Variants of a nanobody against a Nocardia GreA/GreB domain protein

The target is the transcription elongation factor GreA/GreB N-terminal domain-containing protein from Nocardia.

Target sequence: MTRTGAELARLREERAELERTRTELARSIERVARVGSPAQGEEYVAAREEKALVQTRLDEIDAILDEG

Starting nanobody, numbered sequentially along the chain: QVQLVESGGGLVQPGGSLRLSCVASGFTSSSDIRYSMGWFRQAPGKEREGLSRIMSSSSSSTSYSDSVKGRFTISRDNAKNTVYLQMNSLKPEDTAVYYCARWDLDVVSSRLYAYWGQGTQVTVSS

The predicted pose of the binder on its target:
């Protein structure tokens, strides 16, 4: 189970993109949370669920990179 | 104008497989917009649950919830503007309406624009 330098570089690049995405989702969640409409409630739940999925992938990448 | 259309739902026995498709149309591109597409589901009496997502970027990053990891696979075909969800080893607990979603993040304003399909029913029953 040997990863090349190119594979590791791709994982680090993905990680950086996911960190930015997590930050942007967090900002969006805060903005949506101030609006009390049912449509905004659905958008809020969806944004939280995507943020959780992003975090799951970040954790996977961190585990891989920590093994190296 | 913008539209997401799901297909591929139906009735299947436990242990079976289905492949959902989501065709996107009417969206325009912008350098200020980053977007992801993904799949959600909602069973009667439960909150909508995020299952998987795929990023539009060159990394094509994918993520899965623990409830479907290892059984479901998200993929996309950019030439067809289509995202797929391959569902294997289906269980009765997977019975729900499945929704395709796209969310556009405007990186300048931090605004989120969410778009949803109408949903396709998946029923897993013997």
């Amino acid at each position: 189970m040997t990863r090349t330098g190119a594979e590791l570089a791709r994982l680090r690049e993905e990680r950086a993109e996911l960190e930015r995405t997590r930050t942007e989702l967090a900002r969006s969640i805060e903005r949506v949370a101030r609006v009390g409409s049912p449509a905004q409630g659905e958008e809020y739940v969806a944004a939280r669920e995507e943020k959780a999925l992003v975090q799951t992938r970040l954790d996977e990448i961190d585990a891989i990179l920590d093994e190296g | 104008q913008v539209q997401l259309v799901e297909s591929g739902g139906g009735l299947v026995q436990p242990g079976g497989s289905l492949r959902l498709s989501c065709v996107a149309s009417g969206f325009t591109s912008s350098s200020d917009i980053r977007y992801s597409m993904g799949w959600f589901r909602q069973a009667p009496g439960k909150e909508r649950e995020g299952l998987s997502r795929i990023m539009s970027s060159s990394s094509s990053s994918t993520s899965y919830s623990d409830s479907v990891k290892g059984r479901f696979t998200i993929s996309r075909d950019n030439a067809k503007n289509t995202v797929y969800l391959q569902m294997n080893s289906l269980k009765p607990e997977d019975t729900a309406v499945y929704y395709c979603a796209r969310w556009d993040l405007d990186v300048v304003s931090s605004r989120l624009y969410a778009y949803w399909g109408q949903g396709t029913q998946v029923t897993v029953s013997s």

Every structure and every verdict on binding here comes from a computed prediction, not a measurement.

Relative to the starting design, changing L to F at binder position 105 strengthens the predicted interaction. In this CDR3 position, leucine touches only the target's L25, whereas phenylalanine lies against T21, E24 and L25. The broader ring probably covers more of the helix surface, and the binder's W103 also gains contact with the target's A47. This mutant becomes the running best.

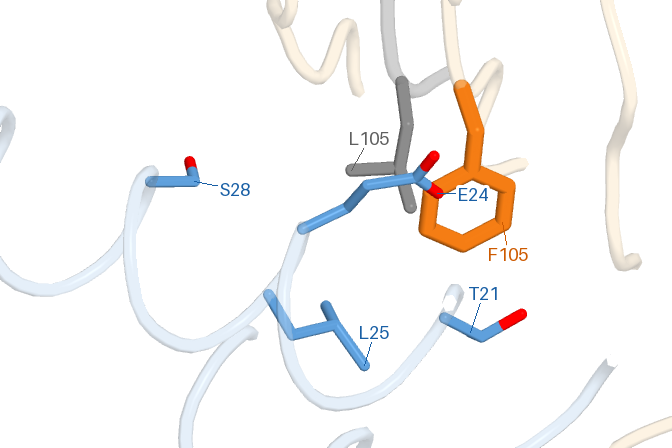
L to F at position 105 beside target T21, E24 and L25, with the old side chain gray, the new one orange and target residues blue. Throughout, dashed lines are the polar contacts of just the one model drawn; the discussion ignores those that don't recur across predictions.

Once R to S at position 34 is introduced, the nanobody is predicted to bind far more weakly. This CDR1 arginine forms a salt bridge with the target's E24 and a hydrogen bond to T21, while serine has no steady partner. Those bonds seem to outweigh any repulsion from the target's nearby R20, and R34 stays.

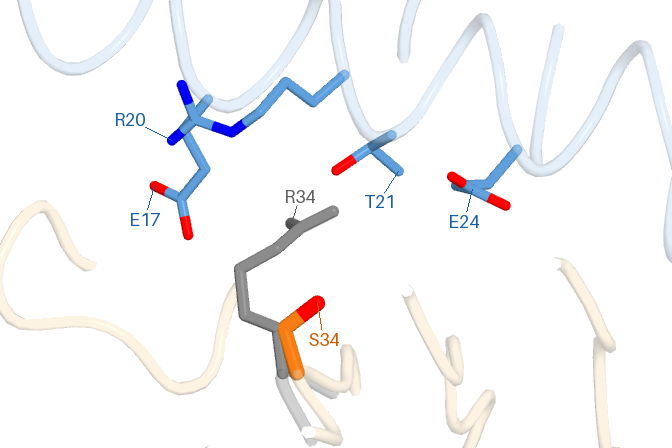
R to S at position 34, with target R20, T21 and E24.

Against the running best, the mutant with S to R at position 61 and S to N at position 110 loses heavily on predicted affinity. The binder's S61 hydrogen-bonds to the target's E14, and its S110 makes a backbone hydrogen bond with the target's R31. The mutant cannot be placed reliably, and neither change can be blamed alone.

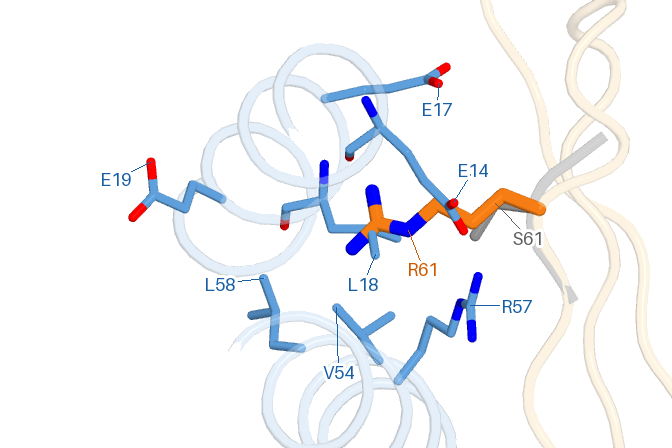
S to R at position 61, overlaid on the earlier pose near target E14, L18 and R57.

Changing L to F at position 112 greatly weakens the modelled association. The CDR3 leucine rests on the target's L25 and S28, and no dependable arrangement emerges for phenylalanine. With the binder's F105 already against L25, there may be no room for another ring.

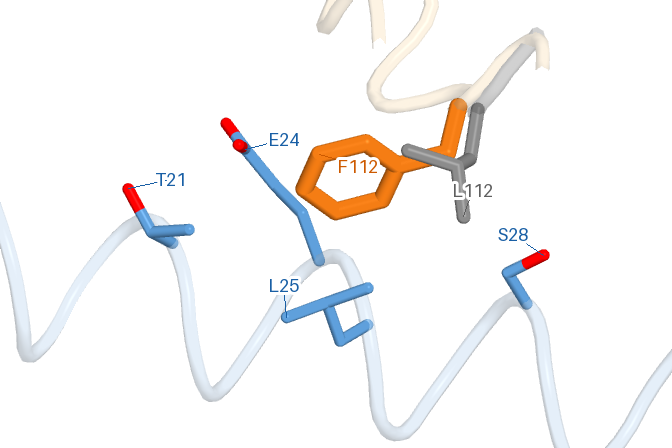
L to F at position 112, overlaid on the earlier pose near target L25 and S28.

Relative to the running best, S to K at position 59 makes the predicted interaction much weaker. The CDR2 serine hydrogen-bonds to the target's E17. Lysine might seem a natural partner for glutamate, but the mutant's placement is uncertain, suggesting that a short side chain matters more here than an opposite charge.

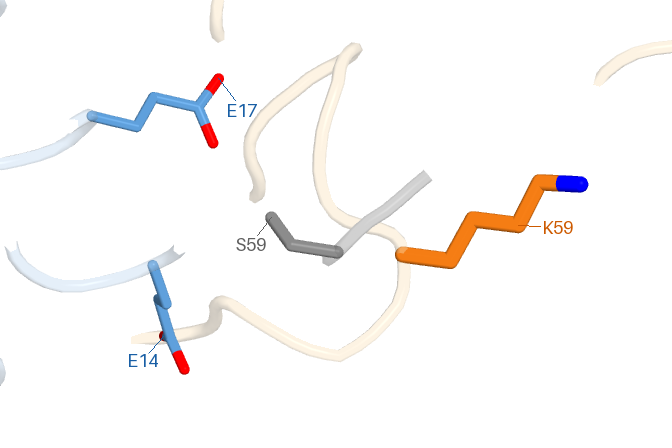
S to K at position 59, overlaid on the earlier pose near target E14 and E17.

With M to L at position 55 and S to L at position 59, the nanobody becomes a far weaker binder in the prediction. Both original residues meet the target's E17, methionine by packing and serine by a hydrogen bond. A leucine side chain cannot supply that bond, but with paired changes and no trustworthy structure, the cause remains open.

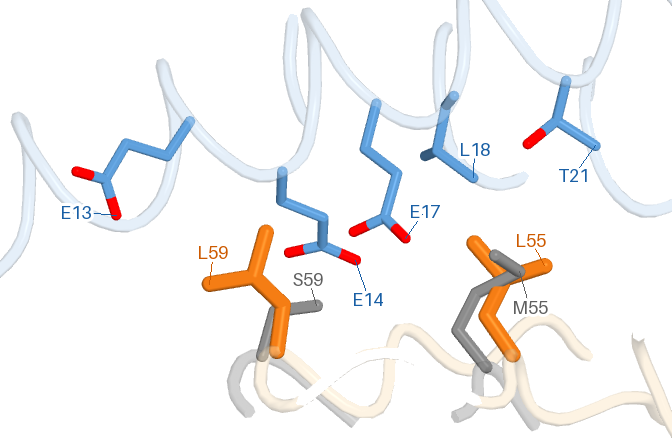
M to L at position 55 and S to L at position 59, with target E14, E17 and T21.

The mutant with W to Y at position 103 loses to the running best on computed affinity. Tryptophan spans the target's A46, A47 and E50 and hydrogen-bonds to E50. The smaller tyrosine gives up A47 and that bond, which may explain the decline, and the binder's R34 also loses its bond to the target's T21.

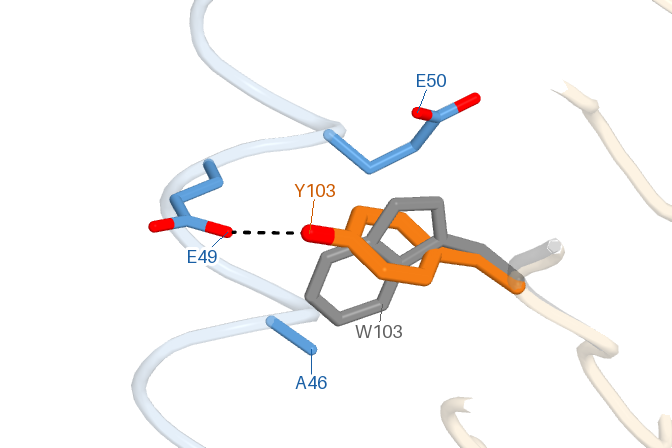
W to Y at position 103 near target A46 and E50, with the old binder overlaid on the new pose.

Changing S to A at position 61 weakens the predicted association. Without its hydroxyl, the residue loses the hydrogen bond to the target's E14 and lies against the target's L53 and R57 instead. Hydrogen bonds from the binder's R34 and G50 also disappear, and new CDR3 contacts apparently fail to compensate.

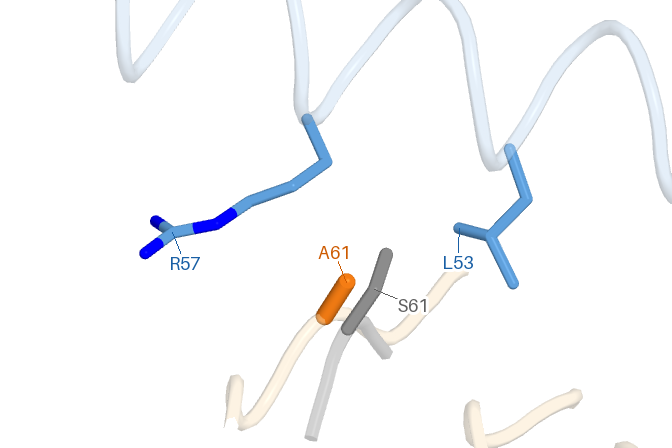
S to A at position 61 near target L53 and R57, with the old binder overlaid on the new pose.

Relative to the running best, M to Y at position 55 makes the modelled interaction far weaker. Flexible methionine lies along the target's E17, where a rigid ring may be hard to accommodate, although the mutant's structure is too uncertain to confirm this. The running best still carries only the change at position 105.

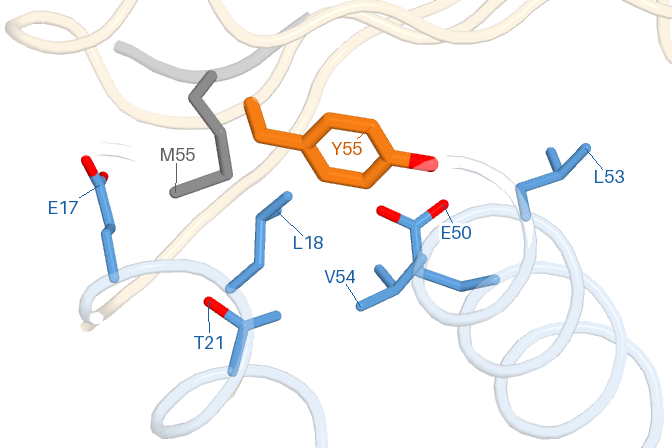
M to Y at position 55, with target E17, L18 and T21.

Once S to R at position 110 is introduced, the nanobody is predicted to bind more tightly. The serine's backbone hydrogen bond with the target's R31 gives way to an arginine close to the target's R27. Like charges ordinarily repel, so the contacts do not explain the gain. R110 joins F105 in the running best.

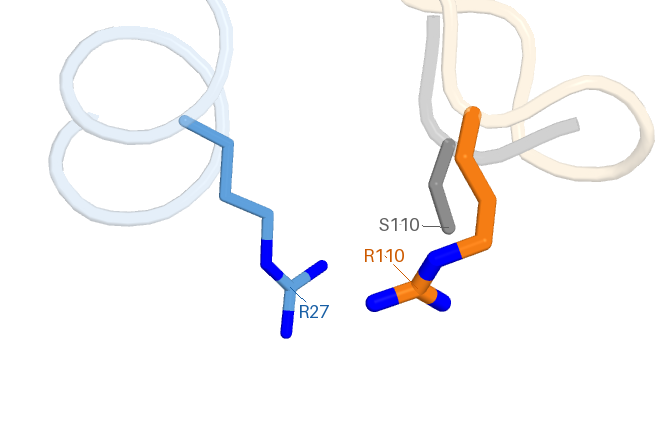
S to R at position 110, with target R27.

Against this running best, the mutant with R to L at position 53 loses badly on predicted affinity. The binder's R53, in CDR2, touches the target's E50, L53 and V54 and forms a salt bridge with E50. Leucine reaches only the target's L53, probably leaving E50 without a countercharge. The change is set aside.

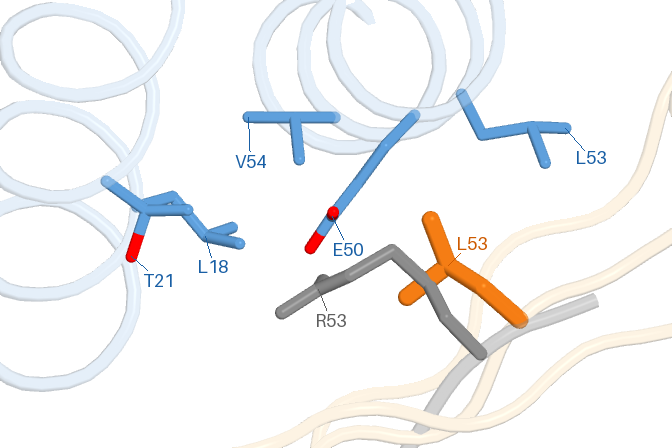
R to L at binder position 53, with target E50, L53 and V54.

Together, M to R at position 55 and T to Q at position 62 sharply weaken the computed association. Methionine contacts the target's E17, while threonine only grazes E14 and R57. The mutant yields no reliable complex, and the effects of its changes cannot be separated.

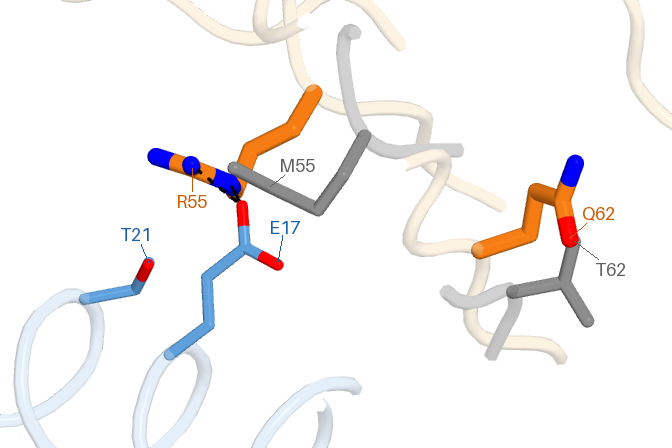
M to R at position 55 and T to Q at position 62, with target E17 and T21.

Relative to the running best, W to R at position 103 makes the predicted interaction weaker. Arginine settles against the target's L25, abandoning tryptophan's contacts with A46, A47 and E50. The binder's Y113 gains a hydrogen bond to E50, apparently too little to make up the loss, and the running best is unchanged.

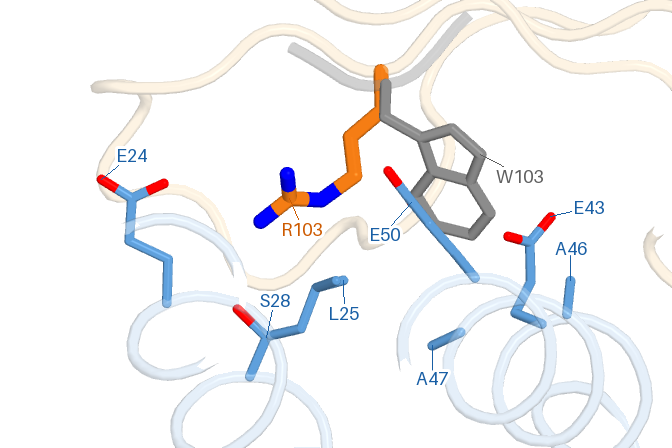
W to R at position 103, with target L25, A46, A47 and E50.

When R to L at position 53 and W to R at position 103 are introduced together, the nanobody becomes a tighter binder in the prediction. R103 now forms salt bridges with the target's E43 and E50 while touching L25, and the new leucine packs against the target's E50 and L53.

Each change is unfavorable alone, so the benefit belongs to the pair. A plausible reading is that the target's E50 is best served by a single arginine: removing R53 strands it, adding R103 beside R53 creates competition, and doing both hands the salt bridge to a residue that also reaches E43. Both changes enter the running best.

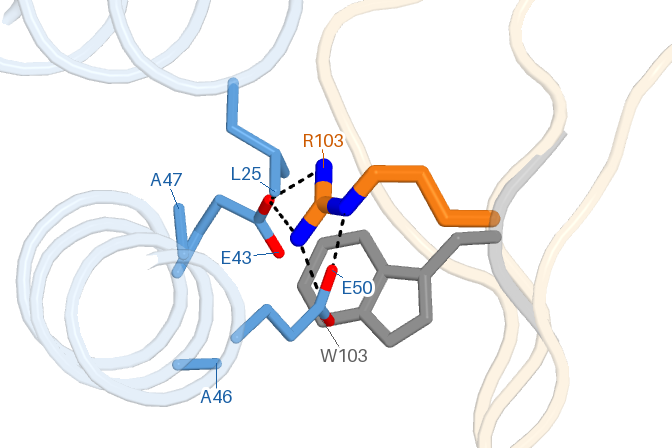
W to R at position 103 in the double mutant, with target L25, E43 and E50.

Against that design, the mutant with L to I at position 53 loses on expected affinity. Both isomers touch the target's E50 and L53, so the local contacts do not explain the difference. Elsewhere, the binder's R34 loses its bonds to the target's T21 and E24, and E24 instead meets the binder's R103 and like-charged D106. Isoleucine's branching near the backbone may shift the wider fit, and leucine stays.

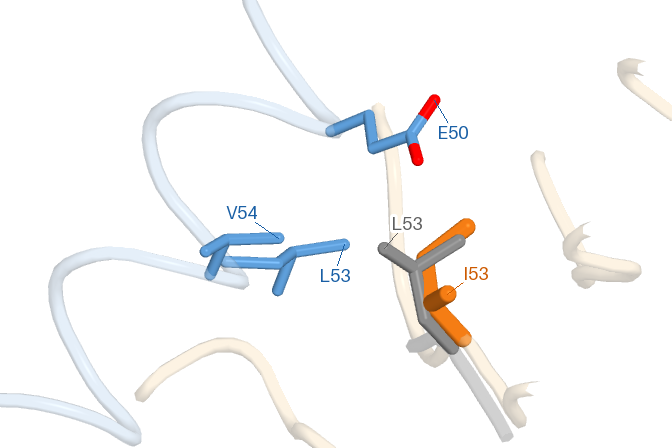
L to I at binder position 53, with target E50, L53 and V54.

Combining S to Y at position 57 with T to S at position 62 greatly weakens the predicted association. Tyrosine trades serine's hydrogen bond to the target's E17 for one to T21 and lies against E17 and L18, while position 62 remains peripheral. The binder's Y113 and A114 also lose contacts with the target's E43. These losses may matter, but neither change is tested alone, and neither is kept.

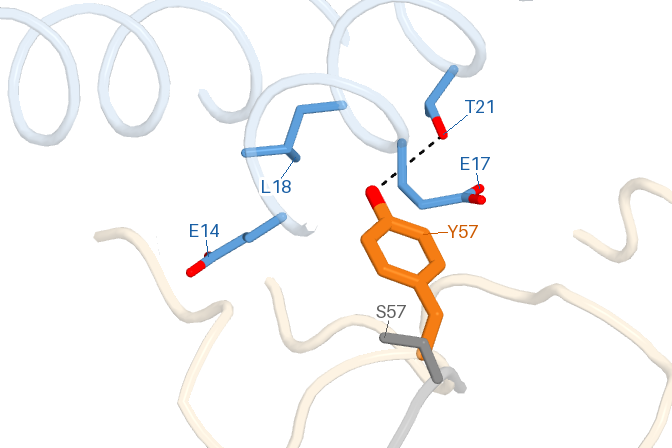
S to Y at position 57, with target E17, L18 and T21.

The best design overall carries L53, R103, F105 and R110. Its interface is modelled with confidence, and it is predicted to bind far better than the start.

Final sequence: QVQLVESGGGLVQPGGSLRLSCVASGFTSSSDIRYSMGWFRQAPGKEREGLSLIMSSSSSSTSYSDSVKGRFTISRDNAKNTVYLQMNSLKPEDTAVYYCARRDFDVVSRRLYAYWGQGTQVTVSS

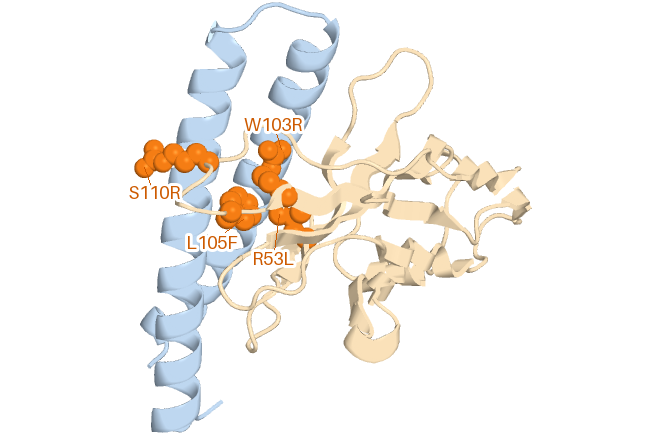
The final complex, with the target pale blue, the binder pale orange and side chains that differ from the start as orange spheres.

The predictions favor a binder that answers the glutamates on this target's helices with well-placed partners. Arginine at binder position 34 serves the target's E17 and E24, and arginine at 103 serves E43 and E50 when paired with leucine at 53. Small hydroxyl side chains suit binder positions 57, 59 and 61, near the target's E14 and E17. Phenylalanine at 105 covers the target's T21, E24 and L25, and arginine is favored at 110 for reasons that remain unclear. The binder's framework adds F40 and W116 against the target's A46, and K69 paired with its E60.

The predictions disfavor aromatic replacements at binder positions 55 and 112, lysine at 59, alanine at 61, isoleucine at 53, and removing the arginine partner of the target's E24 or E50 without supplying another.